Shaping a minibinder for the small subunit of 3-isopropylmalate dehydratase

An arginine stood out at this site, offering both a positive charge and a long stem to lie against, next to a helical patch of leucines edged with charged side chains. The target was the 3-isopropylmalate dehydratase small subunit from a Euryarchaeota archaeon, and its partner was a 72-residue minibinder. All structures and binding effects here were computed, and none was measured.

The target sequence was: MQTRFQGRVWTFGDDISTDHIIAGKYLGTTDPKIFAEHAFEAVDPTWAKKVQPGDLIVAGANFGCGSSREQAPIALRTLGIAAILANSFARIFFRNAINLGFPVIECAGLRDRVKPGDGIELDLASGEVRLPSGEIMRFTALPPNVLEILEAGGLVPKLRKELAQKSSPALT

The starting binder was: PLNFEGVGLSTLMELSLTLGGRHEELRRRLEERIAARATPEELEEFREELRENEEVEDTPQAKEIREILAAQ

That arginine was the target's R95, met by the binder's E14, L17 and N53. The binder's V7, L15 and I68 covered the target's leucine patch of L155, L159 and L163. Each variant carried replacements in the binder and was compared with the running best, initially this starting design.

We begin with R29Y/F46L, in the second and third helices, where neither original residue had lasting contact with the target. In the prediction, this pair rendered the binder less sticky. The new residues also stayed clear of the target, so the contacts did not explain the loss.

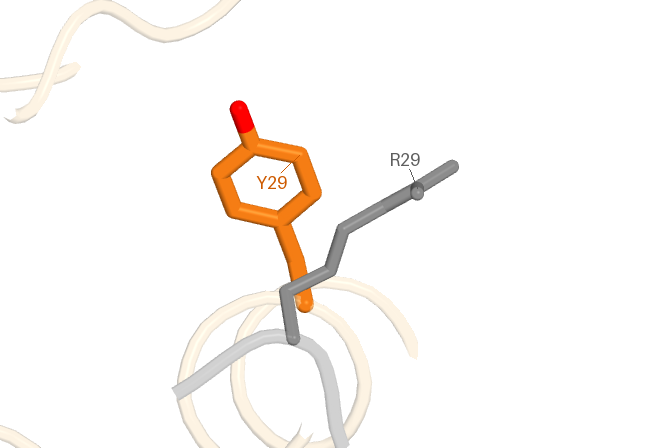
The R29Y site, with the old side chain gray and the new one orange; target residues, blue in other close-ups, were too distant to draw. These views use one predicted model apiece and draw its polar contacts as dashes; some don't hold up in repeat predictions, and the text doesn't count them.

T11P/T59E replaced two threonines. T11, in the first helix, hydrogen-bonded to the target's K158 and E162 and lay against its L159, while T59, in a loop, bonded to its E70. Applied to the running best, the pair was predicted to disfavor binding strongly, and the binder could not be placed reliably. Proline lacks both a hydroxyl and a backbone hydrogen donor, making it the likelier culprit, though E59 may also have repelled the target's E70.

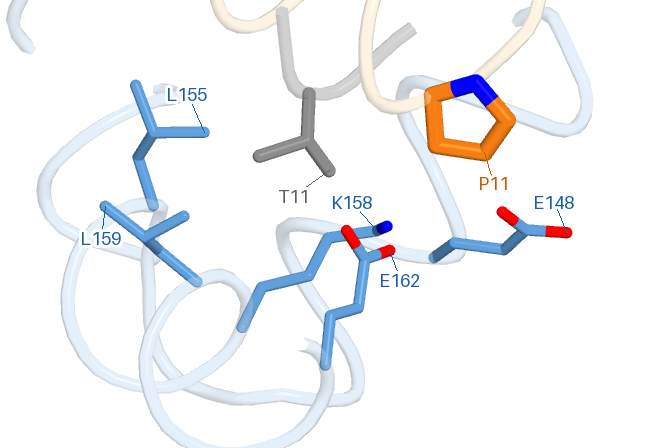
T11P with the target's E148, L155, K158, L159 and E162.

The G8I/I65L variant changed a loop glycine whose backbone bonded to the target's E162, and a fourth-helix isoleucine that grazed its L155, V156 and L159. It was modeled as much the weaker binder, with no dependable arrangement of the complex. Perhaps the loop needed glycine's backbone freedom, but the two replacements were not separated.

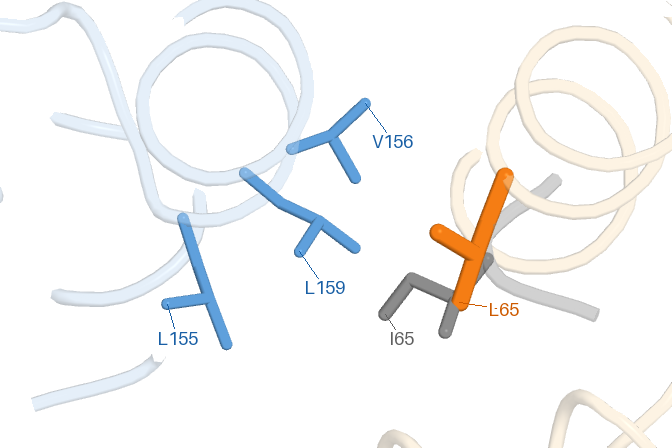
I65L beside the target's L155, V156 and L159.

Next came N53E/P60S/Q72V. N53, in the third helix, bonded to the target's R95; P60, opening the fourth, brushed its E70; and the terminal Q72 touched its L163 and bonded to its K166. With these replacements, the complex was expected to form less readily. S60 gained hydrogen bonding to the target's E70, but the binder's Q61 lost its own, and the bonds from positions 53 and 72 disappeared. The losses plausibly outweighed the gain.

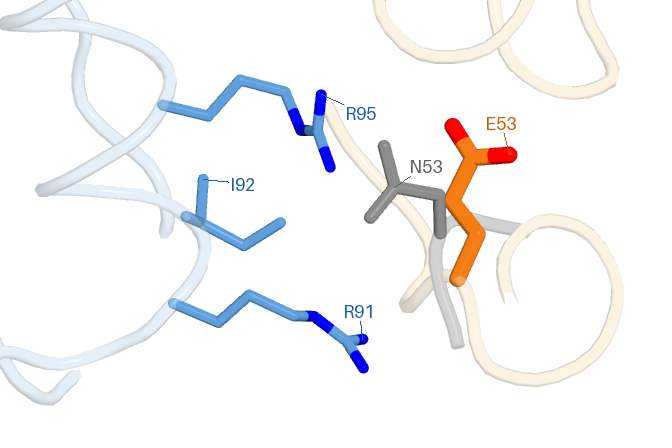
N53E near the target's R91, I92 and R95.

What was modeled next was F4L/P60Q, replacing a loop phenylalanine without a regular partner and the proline that brushed the target's E70. It appeared to enhance binding, and became the running best. L4 just reached the target's L163, and the backbone of Q60 bonded to its E70, although the binder's Q61 again lost its bond there. Removing proline may have freed the backbone to donate a hydrogen bond, but S60 had made a similar contact in a losing variant, and L4 may have contributed.

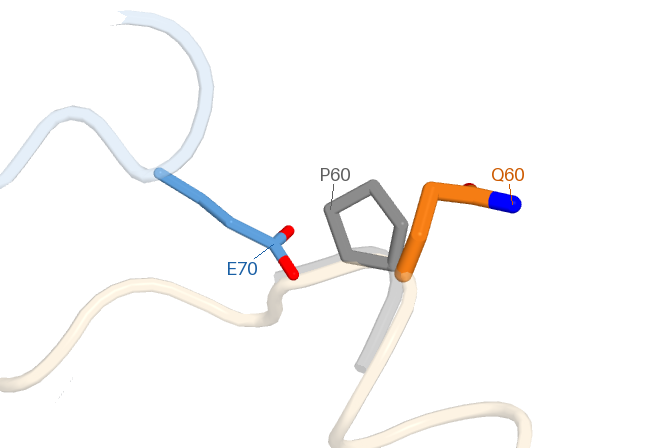
P60Q beside the target's E70.

In L15H/E49R, the original first-helix leucine rested on the target's L155 and L159, and the third-helix glutamate formed a salt bridge with its R95. These replacements rendered the modeled binder far less sticky, and no trustworthy complex emerged. A polar ring among leucines and a positive charge facing arginine were both plausible causes.

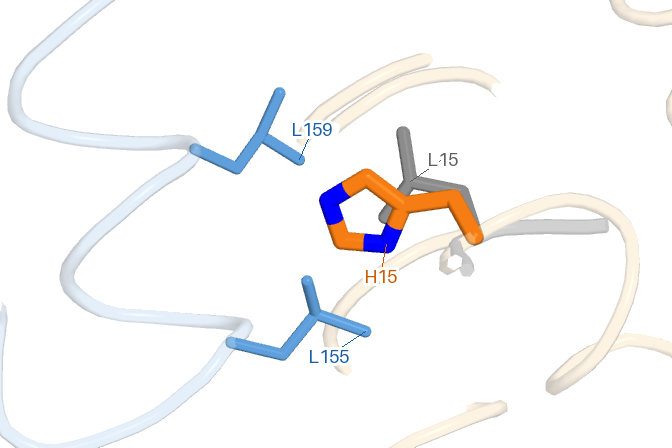
L15H with the target's L155 and L159.

V7T/E49K/E52R altered the loop valine lying on the target's L159 and L163, and the glutamates paired with its R95 and R91. Applied to the running best, it disfavored predicted binding. T7 only skimmed the patch, K49 lost contact, and R52 put a positive charge near the target's R91. Poorer packing and lost charge pairing probably shared the blame.

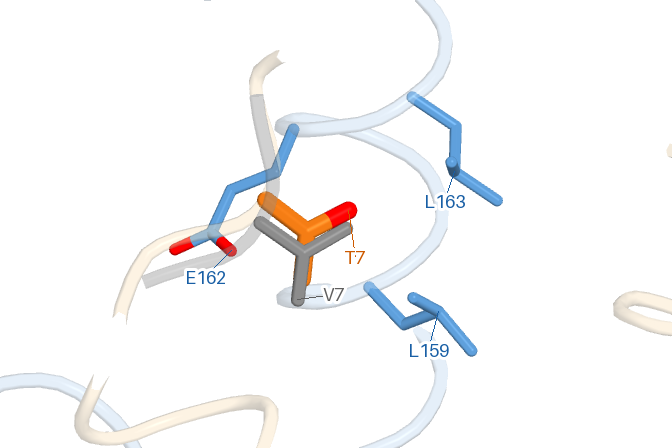
V7T with the target's L159, E162 and L163.

The L15M/I68V variant was built from the running best, where L15 touched the target's L155 and L159, and I68, in the fourth helix, its L159 and R160. It was predicted to be neither stronger nor weaker, and was not kept. M15 held on to the target's L159, and V68 retained both partners. Remaining nonpolar seemed to matter more here than exact shape.

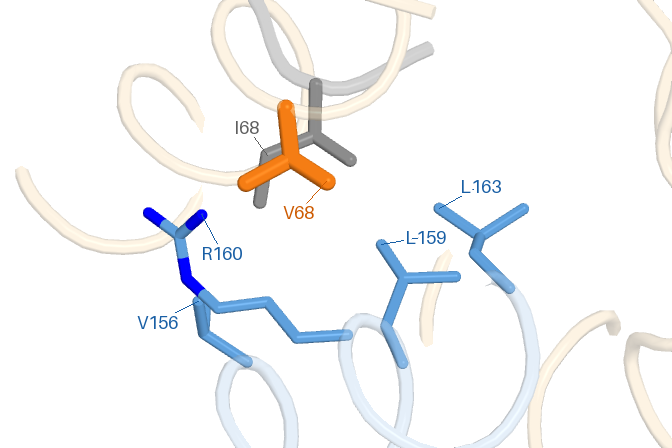
I68V among the target's V156, L159, R160 and L163.

Now consider L17D/E57T. L17, in the first helix, lay along the target's R95, and the loop residue E57 grazed its S68. After this change, the complex was expected to form far less readily. Yet D17 kept the contact and added a salt bridge, while T57 changed little. The binder's N53, however, lost its bond to that arginine. One reading was that the new charge pair could not repay the cost of stripping water from aspartate and disturbing its neighbors.

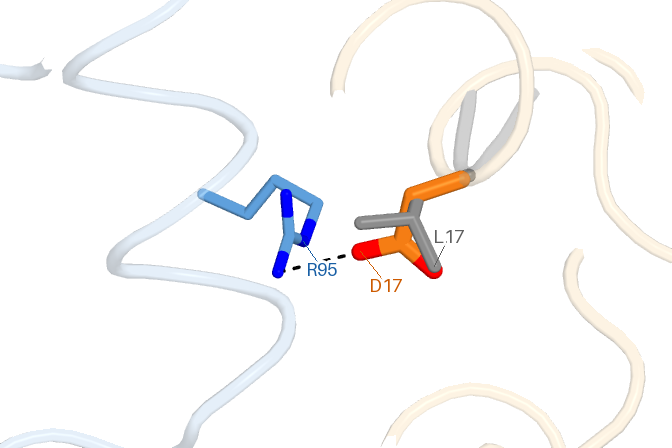
L17D beside the target's R95.

The next model was of R33D/E57P/E67R. Of the original residues, only E57 reached the target, lightly, at S68. The set appeared to leave binding essentially unaffected, and was set aside. P57 settled against that serine, D33 and R67 stayed out of the interface, and the binder's Q61 lost a bond to the backbone of the target's N99. Small effects may have canceled.

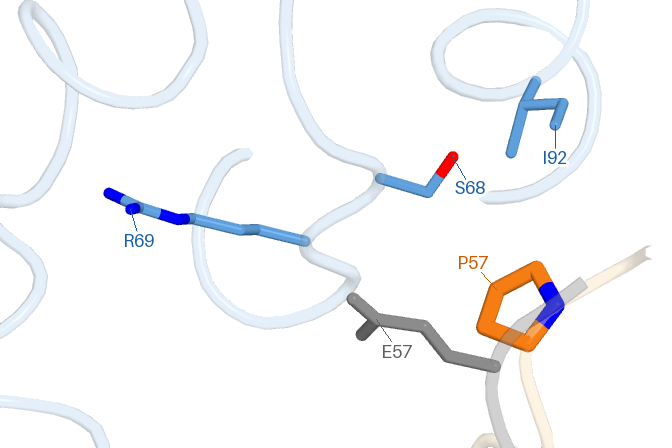
E57P with the target's S68, R69 and I92.

Before N3S/T18I, the loop backbone at N3 bonded to the target's K166, and T18, in the first helix, to its N99. The pair rendered the binder no more or less sticky in the prediction, and was not adopted. Both bonds went, along with others from the binder's Q61 and Q72, but I18 met the target's L155 and the binder's I65 drew onto the leucine patch. Nonpolar contact apparently compensated.

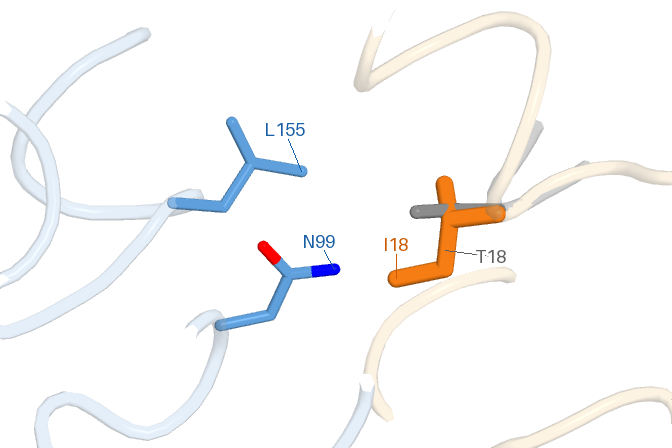
T18I with the target's N99 and L155.

R29Q/N53Y/E55D changed the asparagine bonded to the target's R95, along with two residues that had no regular partner. Applied to the running best, it favored predicted binding, and all three were carried forward. Y53 kept a hydrogen bond to the arginine while lying against the target's R91, I92 and R95. A broad ring suits arginine stems and isoleucine, and Q29 and D55 made no lasting contact, so tyrosine was the likeliest contributor, though it was never tested alone.

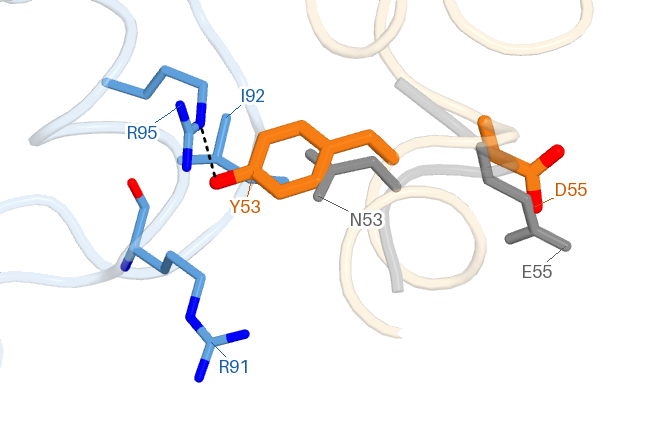
N53Y and E55D with the target's R91, I92 and R95.

The N3P/V7E/E57D variant was built from this new running best. N3 bonded to the target's K166, V7 covered its L159 and L163, and E57 skimmed its loop from S67 to R69. The variant was computed to be by far the weaker binder. E7 sat near the target's like-charged E162, and the binder's P3, G8, S10 and T11 all lost bonds or packing. D57 gained bonding to the target's S68, but a charge at the leucine patch probably unseated the whole early segment.

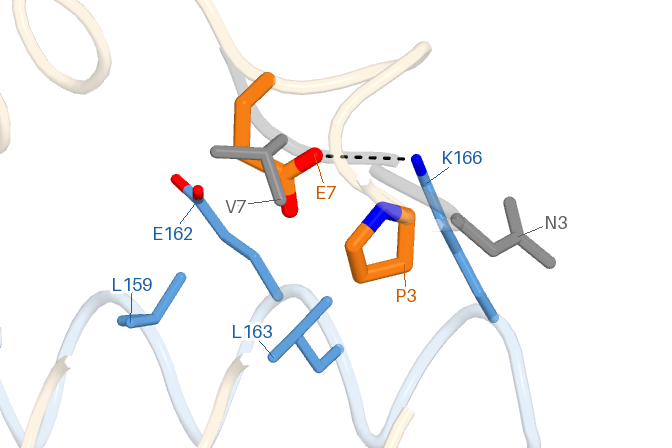
V7E and N3P with the target's L159, E162, L163 and K166.

Y53N/D55E/Q60P restored three starting residues. Y53 had spanned the target's R91, I92 and R95, D55 had no partner, and Q60 touched the target's T30 and bonded to its E70. With these reversions, the complex was predicted to form less readily. N53 bonded to both arginines but lacked the ring's packing, and P60 lost the backbone bond. This supported the earlier readings without separating the positions.

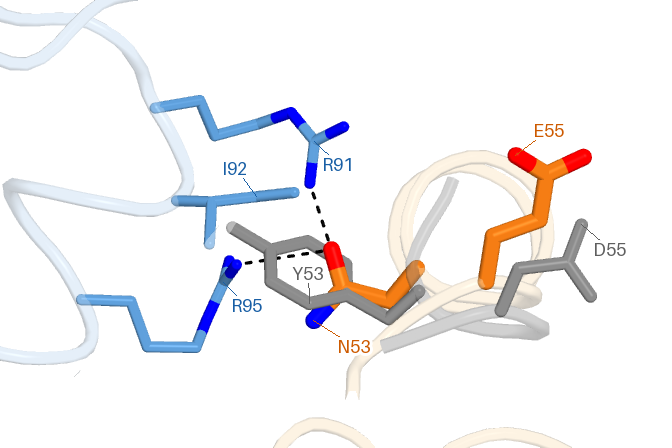
Y53N and D55E with the target's R91, I92 and R95.

What was modeled in the following case was T59K/E64L. T59 rested on the target's E70, while E64, in the fourth helix, lay on its V156 and paired with its R160. The change appeared to impair binding. K59 kept its contact and added a bond to the target's N96, whereas L64 kept the packing but lost the salt bridge, which was the most visible candidate for the cost.

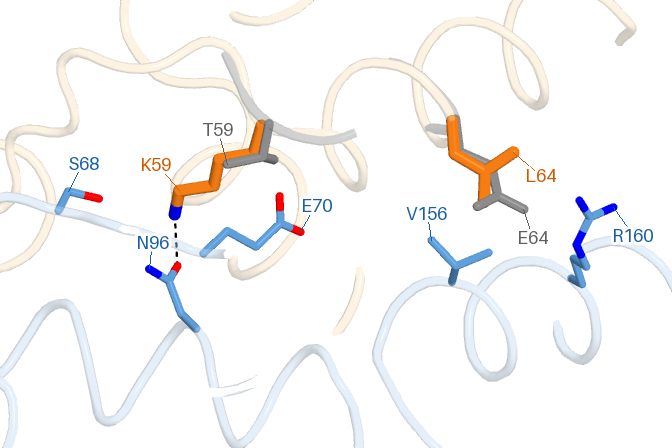
T59K and E64L with the target's S68, E70, N96, V156 and R160.

Q60I/E64L replaced that same glutamate together with the glutamine at the target's T30 and E70. This combination rendered the binder far less sticky in the model, leaving its placement uncertain. Since E64L had done less harm alongside T59K, a branched isoleucine at the start of the helix may have added to the damage.

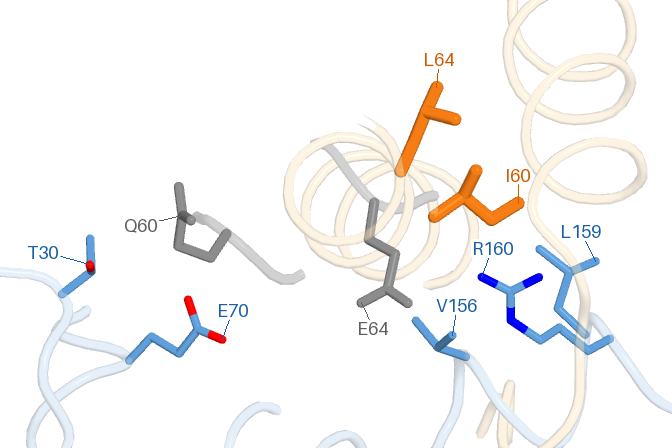
Q60I and E64L, laid onto the earlier design's pose, with the target's T30, E70, V156, L159 and R160.

S10D/E57P replaced a first-helix serine bonded to the target's K158 and the glutamate skimming the loop around its S68. Applied to the running best, it was binding-neutral in the prediction, and was not retained. D10 gave up the lysine to touch the target's N145, near its like-charged E148, and P57 again leaned on its S68. The serine's bond therefore seemed dispensable.

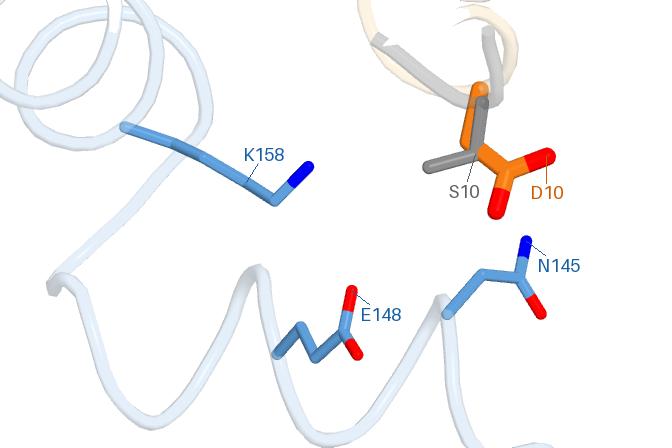
S10D with the target's N145, E148 and K158.

The S10D/L15V/E48A variant changed that serine again, plus the leucine on the target's L155 and L159 and a third-helix glutamate without a partner. It was computed to be neither stronger nor weaker, so the running best stood. D10 behaved as before, A48 made no lasting contact, and V15 still touched both leucines. The binder's I65 gained contact with the target's L159, perhaps offsetting the smaller side chain.

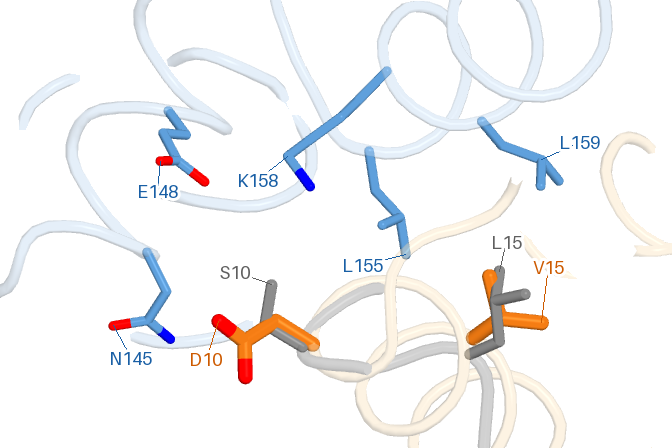
L15V and S10D with the target's N145, E148, L155, K158 and L159.

The best design overall carried F4L/R29Q/N53Y/E55D/P60Q. It was predicted to bind better than the start, with a confidently modeled interface.

Its sequence was: PLNLEGVGLSTLMELSLTLGGRHEELRRQLEERIAARATPEELEEFREELREYEDVEDTQQAKEIREILAAQ

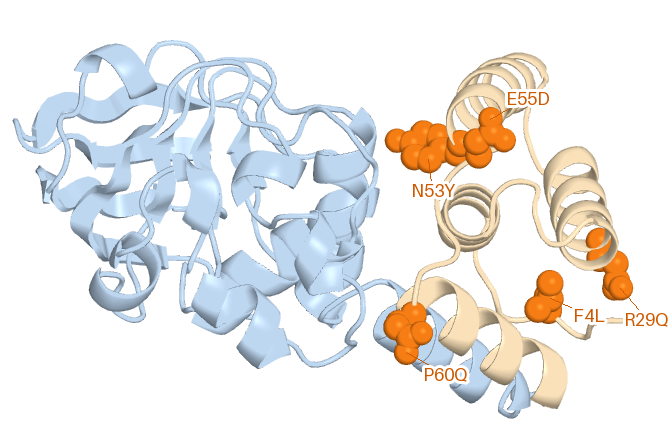
The whole final complex, with the target pale blue, the binder pale orange and the side chains that differ from the start as orange spheres.

So what did this target want? At its leucine patch, the predictions favored nonpolar side chains at binder positions 7, 15 and 68, with room for methionine or valine at 15 and valine at 68. Beside them, they favored keeping G8 and T11, which bonded to the patch's charged rim. Around the target's R91 and R95, they favored acids at binder positions 14, 49 and 52, together with leucine at 17 and tyrosine at 53 for packing. In the fourth helix, they favored Q60, its backbone bonded to the target's E70, and E64, paired with its R160.

The predictions went against variants with polar or charged residues on the leucine patch, positive charges facing the arginines, proline at 11, isoleucine at 8 or 60, or an acid at 17 or 53. Because replacements always came in groups, these preferences remained inferences. Taken together, they favored a binder that answered both the charge of the target's arginines and their need for a surface to lie against.